# Fitting an antibody to an acidic face of a viral glutaredoxin

The chemical problem at this site is that acidic side chains crowd around a modest hydrophobic patch, next to a polar amino-terminal segment. Covering such a surface strips water from charged and polar groups, which then need other partners. The target is an NrdH-like glutaredoxin from an unclassified Caudoviricetes virus, and the binder is an antibody Fv. All structures and binding outcomes here are computed, not measured.

Target sequence: MGNTTLLSQPGCGSCVFVKRAFSEKNVPLEVVNIRVDAEAFGWMQERELKSTPVLIYEDGTFTQNTEEMYQYAEANKQ

Starting antibody: VH: EVQLVESGGGLVQPGGSLRLSCAASGFTFSTAVMHWVRQSPGKGLEWVARINLVIGITRYADSVKGRFTISADTSKNTAYLQMNSLRAEDTAIYYCSRSNNRQNNALDYWGQGTLVTVSS VL: DIQMTQSPILLSASVGDRVTITCRASQDIKIYLAWYQQRTNGSPRLLIYSASRLQSGVPSRFSGSRSGTDFTLTISSLQPEDEADYYCQQTESTPLTFGAGTKVEIK

This is the structural model for those sequences.
């Protein structure tokens, strides 16, 4: 299994809350700024995803539903 | 069982190029995070690069940025390190390794290493 | 970049001794620290991840602990096969940095 990754960008308010939820629960998260990383932006374009946050799970599946992101963090808290 | 096998090391002149390969087996490669780490007598262990294969994101040590490129071919379960503009200080044993979030990005498996010597 | 300061550089001990190696991070890295063993002519081997978690297949005489930015690897009773170099590594952020290593010798 790989990383759990959050696609984020400056000015994304919900990204801030998701990052805090993971940090407060000590759930590992690789945060990626799509405005800096062209490959992450391209990954979103290929899937026609237009907004952040995007949470990519360890198995490569993903969600844009922030409630699912909070639930994941709670379920995996350390 | 997880196996990582490096190849492609050798002797090269300064300014030259070399491509290392890391053949992987025993785990799902297409969603892995793969790393290159090098070791030299003068500098010890030095992390070089990583690639997150889900999204293709790469990260590099400053000492190699612009000269080295990490990549992968998921159809061959192989990661690569393209090394250009090689310098004497790049002389090292190069290891590939992997990490995952559940172990907080520790490098849990390492290959046997491949020697790169950069010398006139 | 996060600097990892490892001590001692060289440690000479007898079989059965309790051995302690320390590593200090230049800033807070939480629990994101790993310990590796490297025997002569071998590759690094993960011993401890997340500061204190024992990797599968590693003998229980190895343990890790954290106090703030100070991290400790302990071998409770040194065995002949433990003669090796030991490295800490922070795994919190890139560039992922290693300590300079500790050589453990059997005297």
């Amino acid at each position: 299994m790989g990383n759990t990754t959050l696609l984020s960008q400056p000015g994304c308010g919900s990204c801030v809350f998701v990052k805090r939820a993971f940090s407060e629960k000590n759930v590992p998260l690789e945060v990626v700024n799509i405005r800096v990383d062209a490959e992450a932006f391209g990954w979103m374009q290929e899937r026609e995803l237009k907004s952040t946050p995007v949470l990519i799970y360890e198995d490569g599946t993903f969600t844009q539903n922030t409630e699912e992101m909070y639930q994941y963090a709670e379920a995996n808290k350390q | 069982e997880v196996q990582l096998v490096e190849s492609g090391g050798g002797l090269v002149q300064p300014g030259g190029s070399l491509r290392l390969s890391c053949a992987a087996s025993g785990f799902t490669f297409s969603t892995a995070v793969m790393h290159w780490v090098r070791q030299s007598p003068g500098k010890g262990l030095e992390w070089v690069a990583r690639i997150n294969l889900v999204i293709g994101i790469t990260r590099y040590a400053d000492s190699v940025k612009g000269r080295f490129t990490i990549s992968a071919d998921t159809s061959k379960n192989t990661a690569y390190l393209q090394m250009n503009s090689l310098r004497a200080e790049d002389t090292a044993i190069y290891y590939c390794s992997r990490s995952n979030n559940r172990q907080n990005n520790a490098l849990d498996y390492w290959g046997q290493g491949t020697l790169v010597t950069v010398s006139s | 970049d996060i600097q990892m300061t490892q001590s001692p550089i060289l440690l000479s001990a007898s079989v059965g001794d309790r051995v302690t190696i320390t590593c200090r991070a230049s800033q807070d890295i939480k629990i994101y620290l790993a310990w590796y063993q490297q025997r002569t002519n071998g590759s690094p081997r993960l011993l401890i991840y997340s500061a204190s978690r024992l990797q599968s297949g590693v003998p229980s005489r190895f343990s890790g602990s954290r106090s703030g930015t100070d991290f400790t690897l302990t071998i409770s009773s040194l065995q002949p096969e433990d003669e090796a170099d030991y490295y800490c590594q922070q795994t919190e952020s890139t560039p992922l940095t290693f300590g300079a290593g500790t050589k453990v010798e059997i005297k």

Numbering runs sequentially along each chain. At the outset, heavy CDR-H1 lies by the target's amino terminus, CDR-H2 reaches from target Glu30 to Trp43, and CDR-H3 meets target Asn3, Thr4, Pro28 and Glu58. Each round is compared with the baseline, the best design up to that point.

## Round 1: heavy R50P

Heavy Arg50, in CDR-H2, forms a salt bridge with target Glu30. Engineered into the baseline, R50P is predicted to loosen binding greatly, and is discarded. The model finds no reliable placement for the variant. Proline removes the charge and restricts the backbone, and either could be responsible.

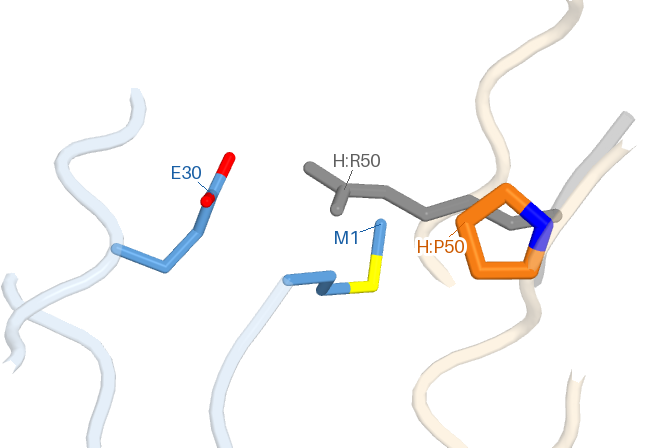
Heavy R50P near target Met1 and Glu30, with the old side chain in gray, the new one in orange and target residues in blue. Dashes in these pictures mark polar contacts in a single prediction; the text counts only contacts that most of the models share.

## Round 2: heavy T58N and N100L

Heavy Thr58, in CDR-H2, grazes target Glu39, while heavy Asn100, in CDR-H3, brushes target Met1, Gly2 and Asn3. T58N and N100L, applied together, yield a far looser predicted binder, and neither is kept. No dependable arrangement of the complex emerges. Such faint original contacts do not explain the loss, and we cannot assign it to either substitution.

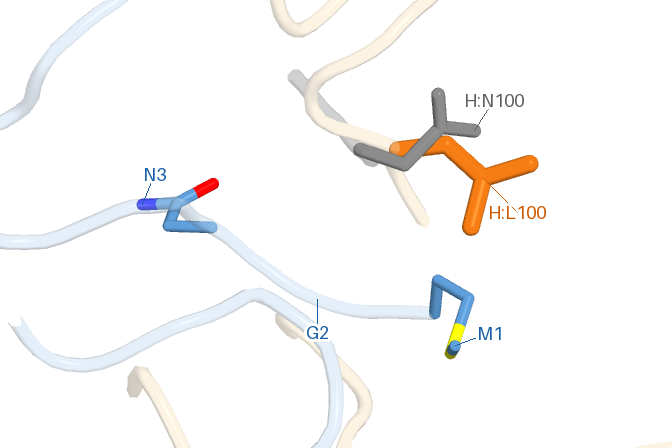
Heavy N100L, laid onto the earlier design's pose, near target Met1, Gly2 and Asn3.

## Round 3: heavy S99Y

Heavy Ser99, in CDR-H3, only just reaches target Met1. After S99Y, the binder is expected to hold on about as tightly as the baseline, which stays in place. The tyrosine skims target Asn3, and light Lys30 and Tyr32 gain hydrogen bonds to the backbone of target Ser23 and Asn26, respectively. The ring seems to be accommodated without engaging much surface.

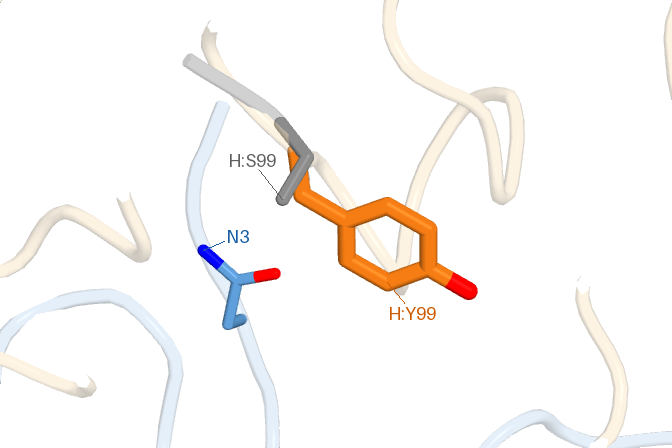
Heavy S99Y beside target Asn3.

## Round 4: heavy T31L

Heavy Thr31, in CDR-H1, rests against target Asp59 and makes a backbone-to-backbone hydrogen bond with target Gly2. For T31L, the computed result is a gain in binding, and this variant becomes the baseline.

Leucine keeps both interactions, while heavy Val54 loses contact with target Gly60. No new partner accounts for the gain. Perhaps the larger nonpolar side chain covers the target's Asp59 loop more fully.

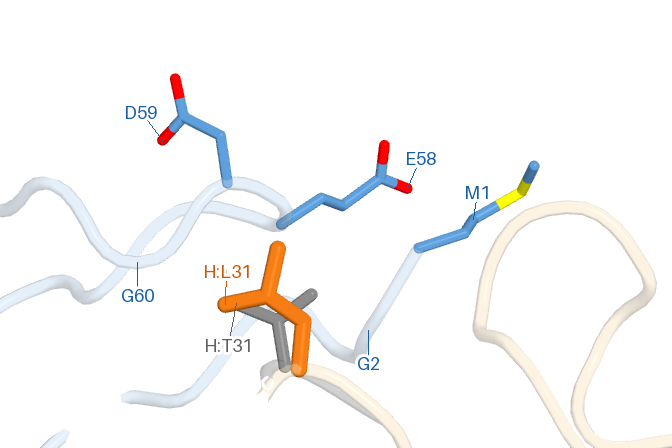
Heavy T31L with target Met1, Gly2, Glu58, Asp59 and Gly60.

## Round 5: heavy N101W

Heavy Asn101, in CDR-H3, sits against target Asn3, Thr4 and Pro28 and hydrogen-bonds to the Thr4 backbone. With N101W, predicted affinity goes down, so asparagine stays.

The indole spreads over target Met1, Gly2, Asn3, Pro28, Glu58, Tyr72 and Asn76, with a hydrogen bond to Glu58, but it leaves Thr4. The wider footprint apparently cannot replace a small amide fitted to the target's backbone.

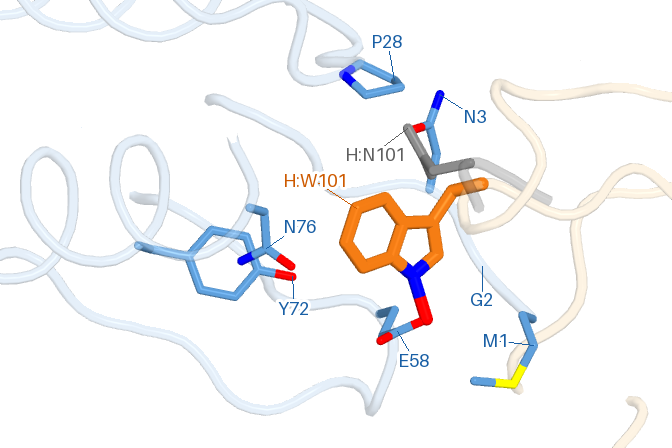
Heavy N101W among target Met1, Gly2, Asn3, Pro28, Glu58, Tyr72 and Asn76.

## Round 6: heavy G56S

Heavy Gly56, in CDR-H2, makes glancing contact with target Glu39. Built into the baseline, G56S preserves predicted binding and is not adopted. Serine is just as marginal a neighbor of Glu39, suggesting room for a small side chain but little for it to do.

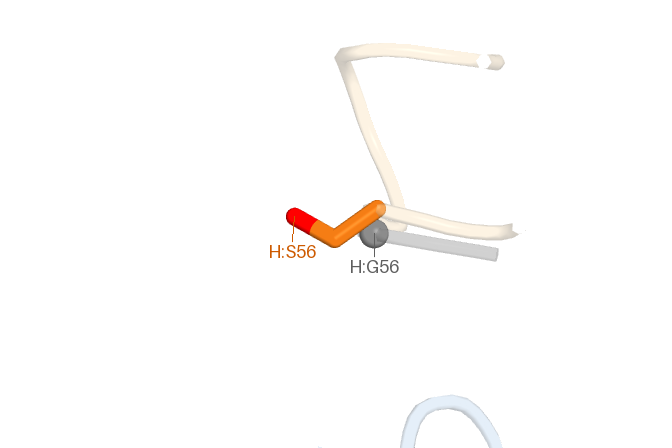
Heavy G56S, with no target residue close enough to be drawn.

## Round 7: heavy N101Y and R102L

Heavy Asn101 still holds the target's Thr4 backbone, and heavy Arg102 lies against target Met1 and forms a salt bridge with target Glu58. N101Y and R102L together give a looser binder in the prediction, and the baseline stands.

Tyrosine contacts target Asn3, Thr4, Pro28, Glu58 and Tyr72 and hydrogen-bonds to Thr4 and Tyr72, while leucine keeps only Met1. Heavy Ile55 picks up target Thr5 and Ile56, but heavy Asn52 loses its hydrogen bond to target Glu30. The missing salt bridge and the bulky ring are both plausible costs, and this pair cannot separate them.

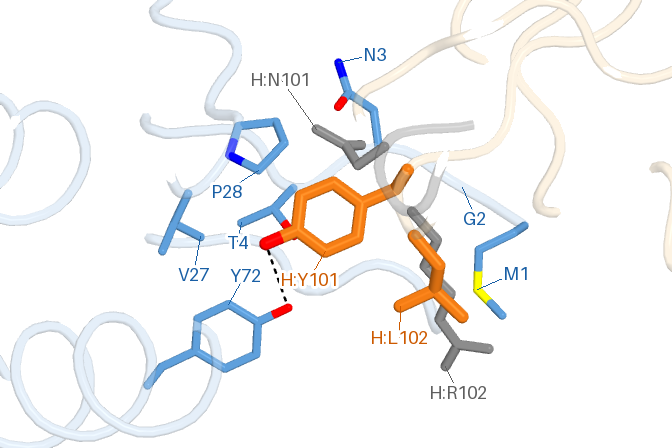
Heavy N101Y and R102L with target Met1, Gly2, Asn3, Thr4, Val27, Pro28 and Tyr72.

## Round 8: heavy I57W and S99D

Heavy Ile57, in CDR-H2, lies across target Glu30, Val32 and Asp37, and heavy Ser99 is at the fringe of target Met1. After I57W and S99D, the modelled hold is much looser than the baseline's, and both are dropped. The binder's position is left uncertain. Tryptophan may be too bulky, or aspartate may be repelled by this acidic face.

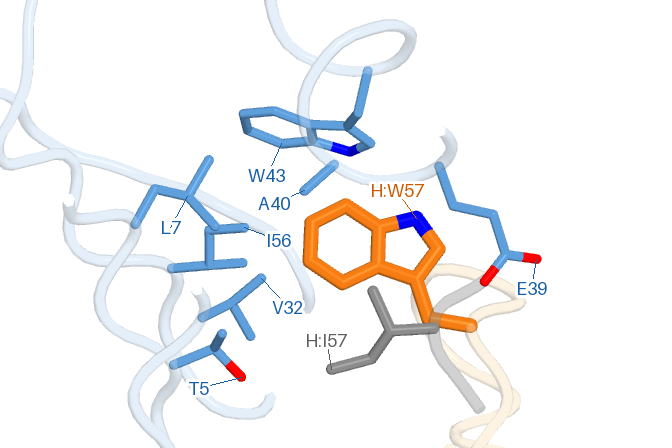
Heavy I57W with target Thr5, Leu7, Val32, Glu39, Ala40, Trp43 and Ile56.

## Round 9: heavy G56N and I57V

Heavy Gly56 again skims target Glu39, and heavy Ile57 spans target Glu30, Val32 and Asp37. Computed binding for G56N with I57V shows a gain, and both substitutions enter the baseline.

Asparagine remains at the edge of Glu39, and valine contacts only Asp37. The shorter valine may let the loop seat more comfortably, or asparagine, which tolerates many glycine-like backbone angles, may suit the turn. The credit belongs to the pair.

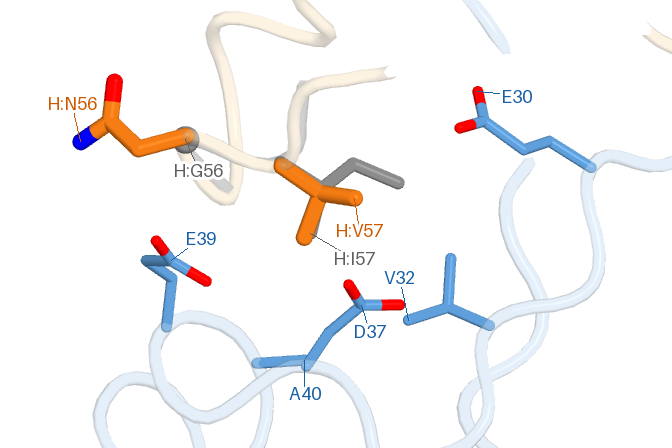
Heavy I57V and G56N with target Glu30, Val32, Asp37, Glu39 and Ala40.

## Round 10: heavy N56G and V57M

Heavy Asn56 brushes target Glu39, and heavy Val57 leans on target Asp37. With N56G and V57M, expected affinity falls, so the baseline keeps asparagine and valine.

Glycine still grazes Glu39, and methionine reaches target Val32 as well as Asp37. Elsewhere, heavy Asn104 loses a hydrogen bond to target Gln78. The loss could reflect a longer, more flexible side chain at heavy 57, the return of glycine, or both.

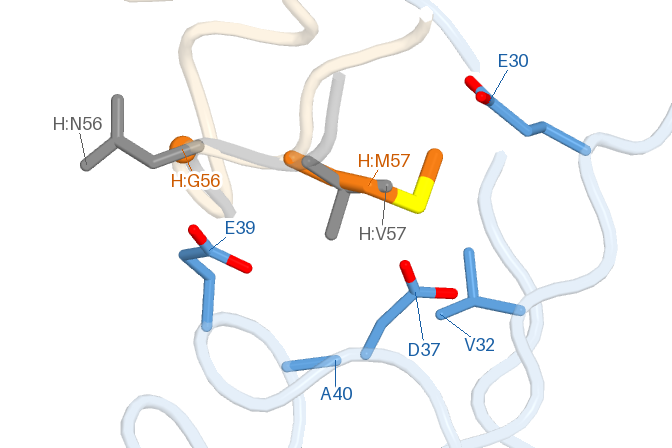
Heavy V57M and N56G with target Glu30, Val32, Asp37, Glu39 and Ala40.

## Round 11: heavy N101Q

In the current baseline, heavy Asn101 nestles against target Asn3, Thr4 and Pro28, with hydrogen bonds to Asn3 and Thr4, including the Thr4 backbone. Introducing N101Q is predicted to tighten binding greatly, and the substitution is carried forward.

Glutamine keeps the same neighbors but, of those hydrogen bonds, only the one to the Thr4 backbone. The bonds from heavy Asn104 to target Gln78 and from light Lys30 to target Ser23 also disappear. These losses do not explain a gain. My inference is that the extra methylene lets the amide reach the backbone with less strain, without the bulk of a ring.

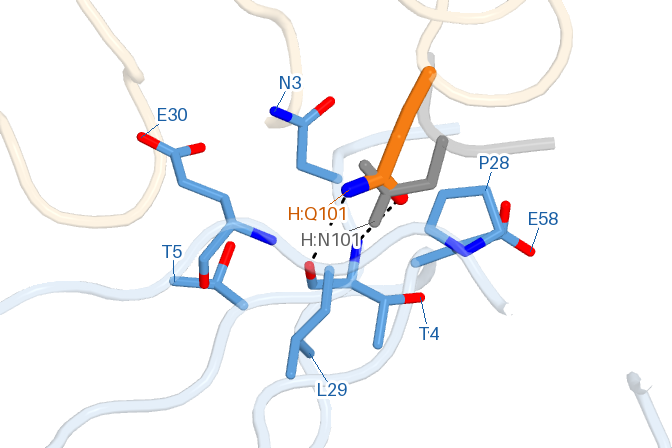
Heavy N101Q with target Asn3, Thr4, Thr5, Pro28, Leu29, Glu30 and Glu58.

## Round 12: heavy L31N

Heavy Leu31 now simply rests on target Asp59. L31N, applied to this binder, yields far looser modelled binding, and leucine is retained.

Asparagine makes a backbone-to-backbone hydrogen bond with target Gly2 and bonds to the target's Glu58 backbone, but gives up the Asp59 packing. Heavy Gln101 adds a hydrogen bond to target Thr4, heavy Val33 meets target Gly2, and heavy Val57 replaces Ile55 against target Val32. Since leucine also outperforms threonine, nonpolar coverage probably matters more here than added hydrogen bonds.

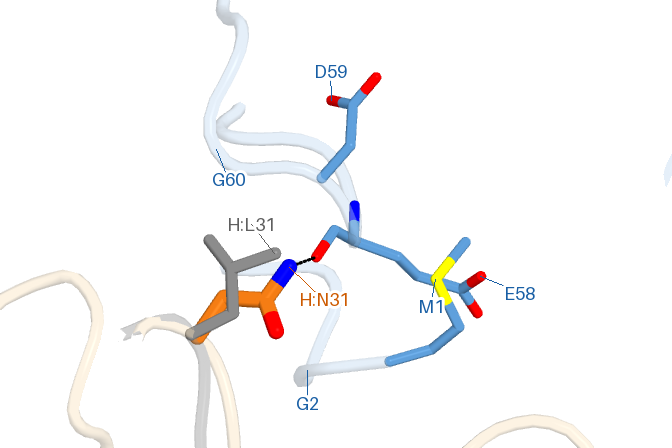
Heavy L31N with target Met1, Gly2, Glu58, Asp59 and Gly60.

## Round 13: heavy V33I

Heavy Val33, in CDR-H1, makes only slight contact with target Asn3. After V33I, the predicted grip is far weaker than the baseline's, so valine stays. Isoleucine presses more fully on Asn3, and heavy Gln101 gains a backbone hydrogen bond to that same residue. The contacts offer no clear cause, though an extra methyl group could crowd a closely fitted spot.

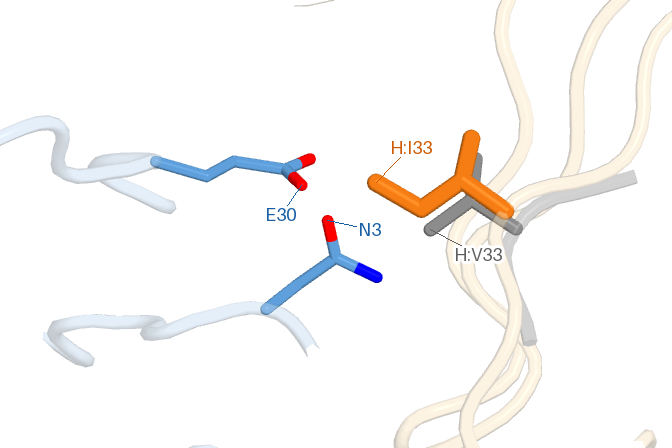
Heavy V33I near target Asn3 and Glu30.

## Round 14: heavy Q101E

Heavy Gln101 lies against target Asn3, Thr4 and Pro28 and hydrogen-bonds to the Thr4 backbone. For Q101E, the computed result is a large loss of binding, and the variant is set aside.

The model cannot settle on a bound arrangement. Glutamate has nearly glutamine's shape, so chemistry is the likely cause: it loses the amide's hydrogen-bond donor and brings negative charge near target Glu58.

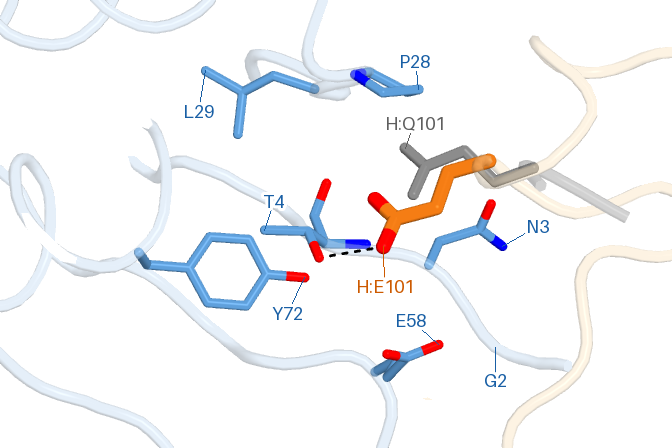
Heavy Q101E with target Gly2, Asn3, Thr4, Pro28, Leu29, Glu58 and Tyr72.

## Round 15: heavy R50H

Heavy Arg50 still pairs with target Glu30. With R50H, predicted affinity drops sharply, and arginine remains.

Histidine manages a hydrogen bond to Glu30, but the salt bridge is gone, as is the one between heavy Arg59 and target Asp37. Heavy Leu31 and Val33 engage target Gly2, and heavy Val57 takes over target Val32 from Ile55. Taken with the proline result, this suggests that the position needs arginine's charge and reach.

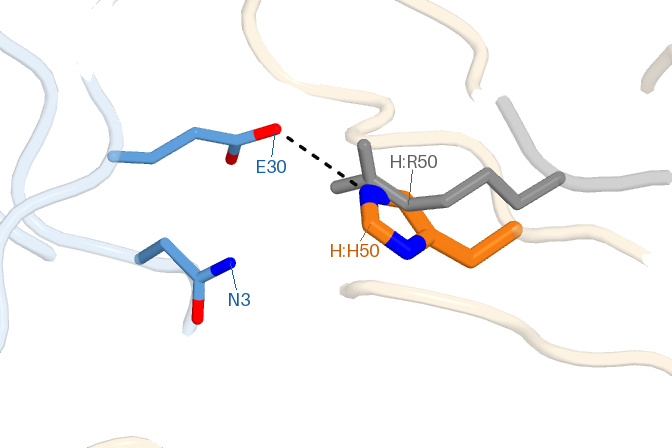
Heavy R50H near target Asn3 and Glu30.

## Round 16: heavy R59Y

Heavy Arg59, in CDR-H2, forms a salt bridge with target Asp37. Engineered into the baseline, R59Y is expected to loosen binding greatly, and is not kept.

Tyrosine merely grazes target Glu30, Val31 and Val32. Heavy Leu31 and Gln101 gain hydrogen bonds to target Gly2 and Thr4, respectively, and target Val32 again passes from heavy Ile55 to Val57. None of this seems to compensate for the lost ion pair.

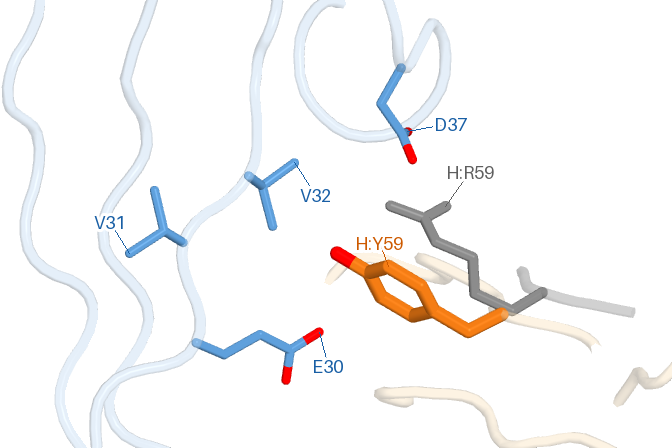
Heavy R59Y with target Glu30, Val31, Val32 and Asp37.

## Round 17: heavy I55F

Heavy Ile55, in CDR-H2, fits against target Val32 and Trp43 in the hydrophobic patch. I55F yields a far looser predicted binder, leaving the baseline unchanged. No trustworthy model of this complex results. Both side chains are nonpolar, so I suspect the broad, rigid ring is the wrong shape.

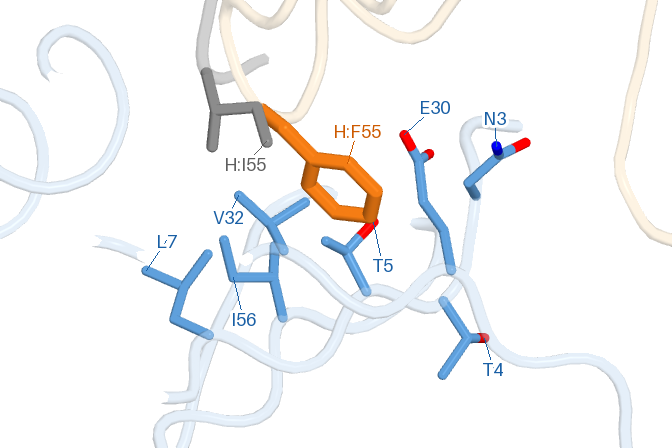
Heavy I55F, laid onto the earlier design's pose, with target Asn3, Thr4, Thr5, Leu7, Glu30, Val32 and Ile56.

## What this target wants from a binder

The best design is the one from round 11, carrying heavy T31L, G56N, I57V and N101Q with an unchanged light chain. Its interface is modelled with confidence, and it is predicted to bind far more tightly than the starting antibody.

Final antibody: VH: EVQLVESGGGLVQPGGSLRLSCAASGFTFSLAVMHWVRQSPGKGLEWVARINLVINVTRYADSVKGRFTISADTSKNTAYLQMNSLRAEDTAIYYCSRSNQRQNNALDYWGQGTLVTVSS VL: DIQMTQSPILLSASVGDRVTITCRASQDIKIYLAWYQQRTNGSPRLLIYSASRLQSGVPSRFSGSRSGTDFTLTISSLQPEDEADYYCQQTESTPLTFGAGTKVEIK

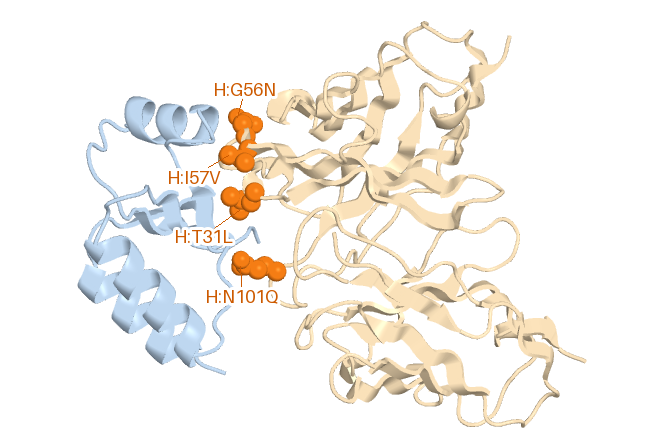
The whole final complex, with the target in pale blue, the binder in pale orange and side chains that differ from the start as orange spheres.

The predictions favor long, positive side chains opposite the target's acids: heavy Arg50 for Glu30 and heavy Arg59 for Asp37. Heavy Arg102 pairs similarly with target Glu58, although it is never changed alone. Heavy Asn52 hydrogen-bonds to target Glu30 and the heavy Val54 backbone to target Trp43, but neither is tested.

At heavy 101, they favor a neutral amide, glutamine above asparagine, reaching the target's Thr4 backbone. Elsewhere they favor closely sized aliphatic side chains: heavy Leu31 on target Asp59, heavy Val33 by target Asn3, and heavy Ile55 on target Val32 and Trp43. Heavy Asn56 and Val57 are supported as a pair, beside target Glu39 and Asp37.

The predictions argue against removing the CDR-H2 arginines, placing an acid at heavy 101, making heavy 31 polar, or adding bulk at heavy 33, 55 or 101. On this surface, extra contacts and hydrogen bonds are a poor guide to computed affinity, and matched charge and fit appear to matter more.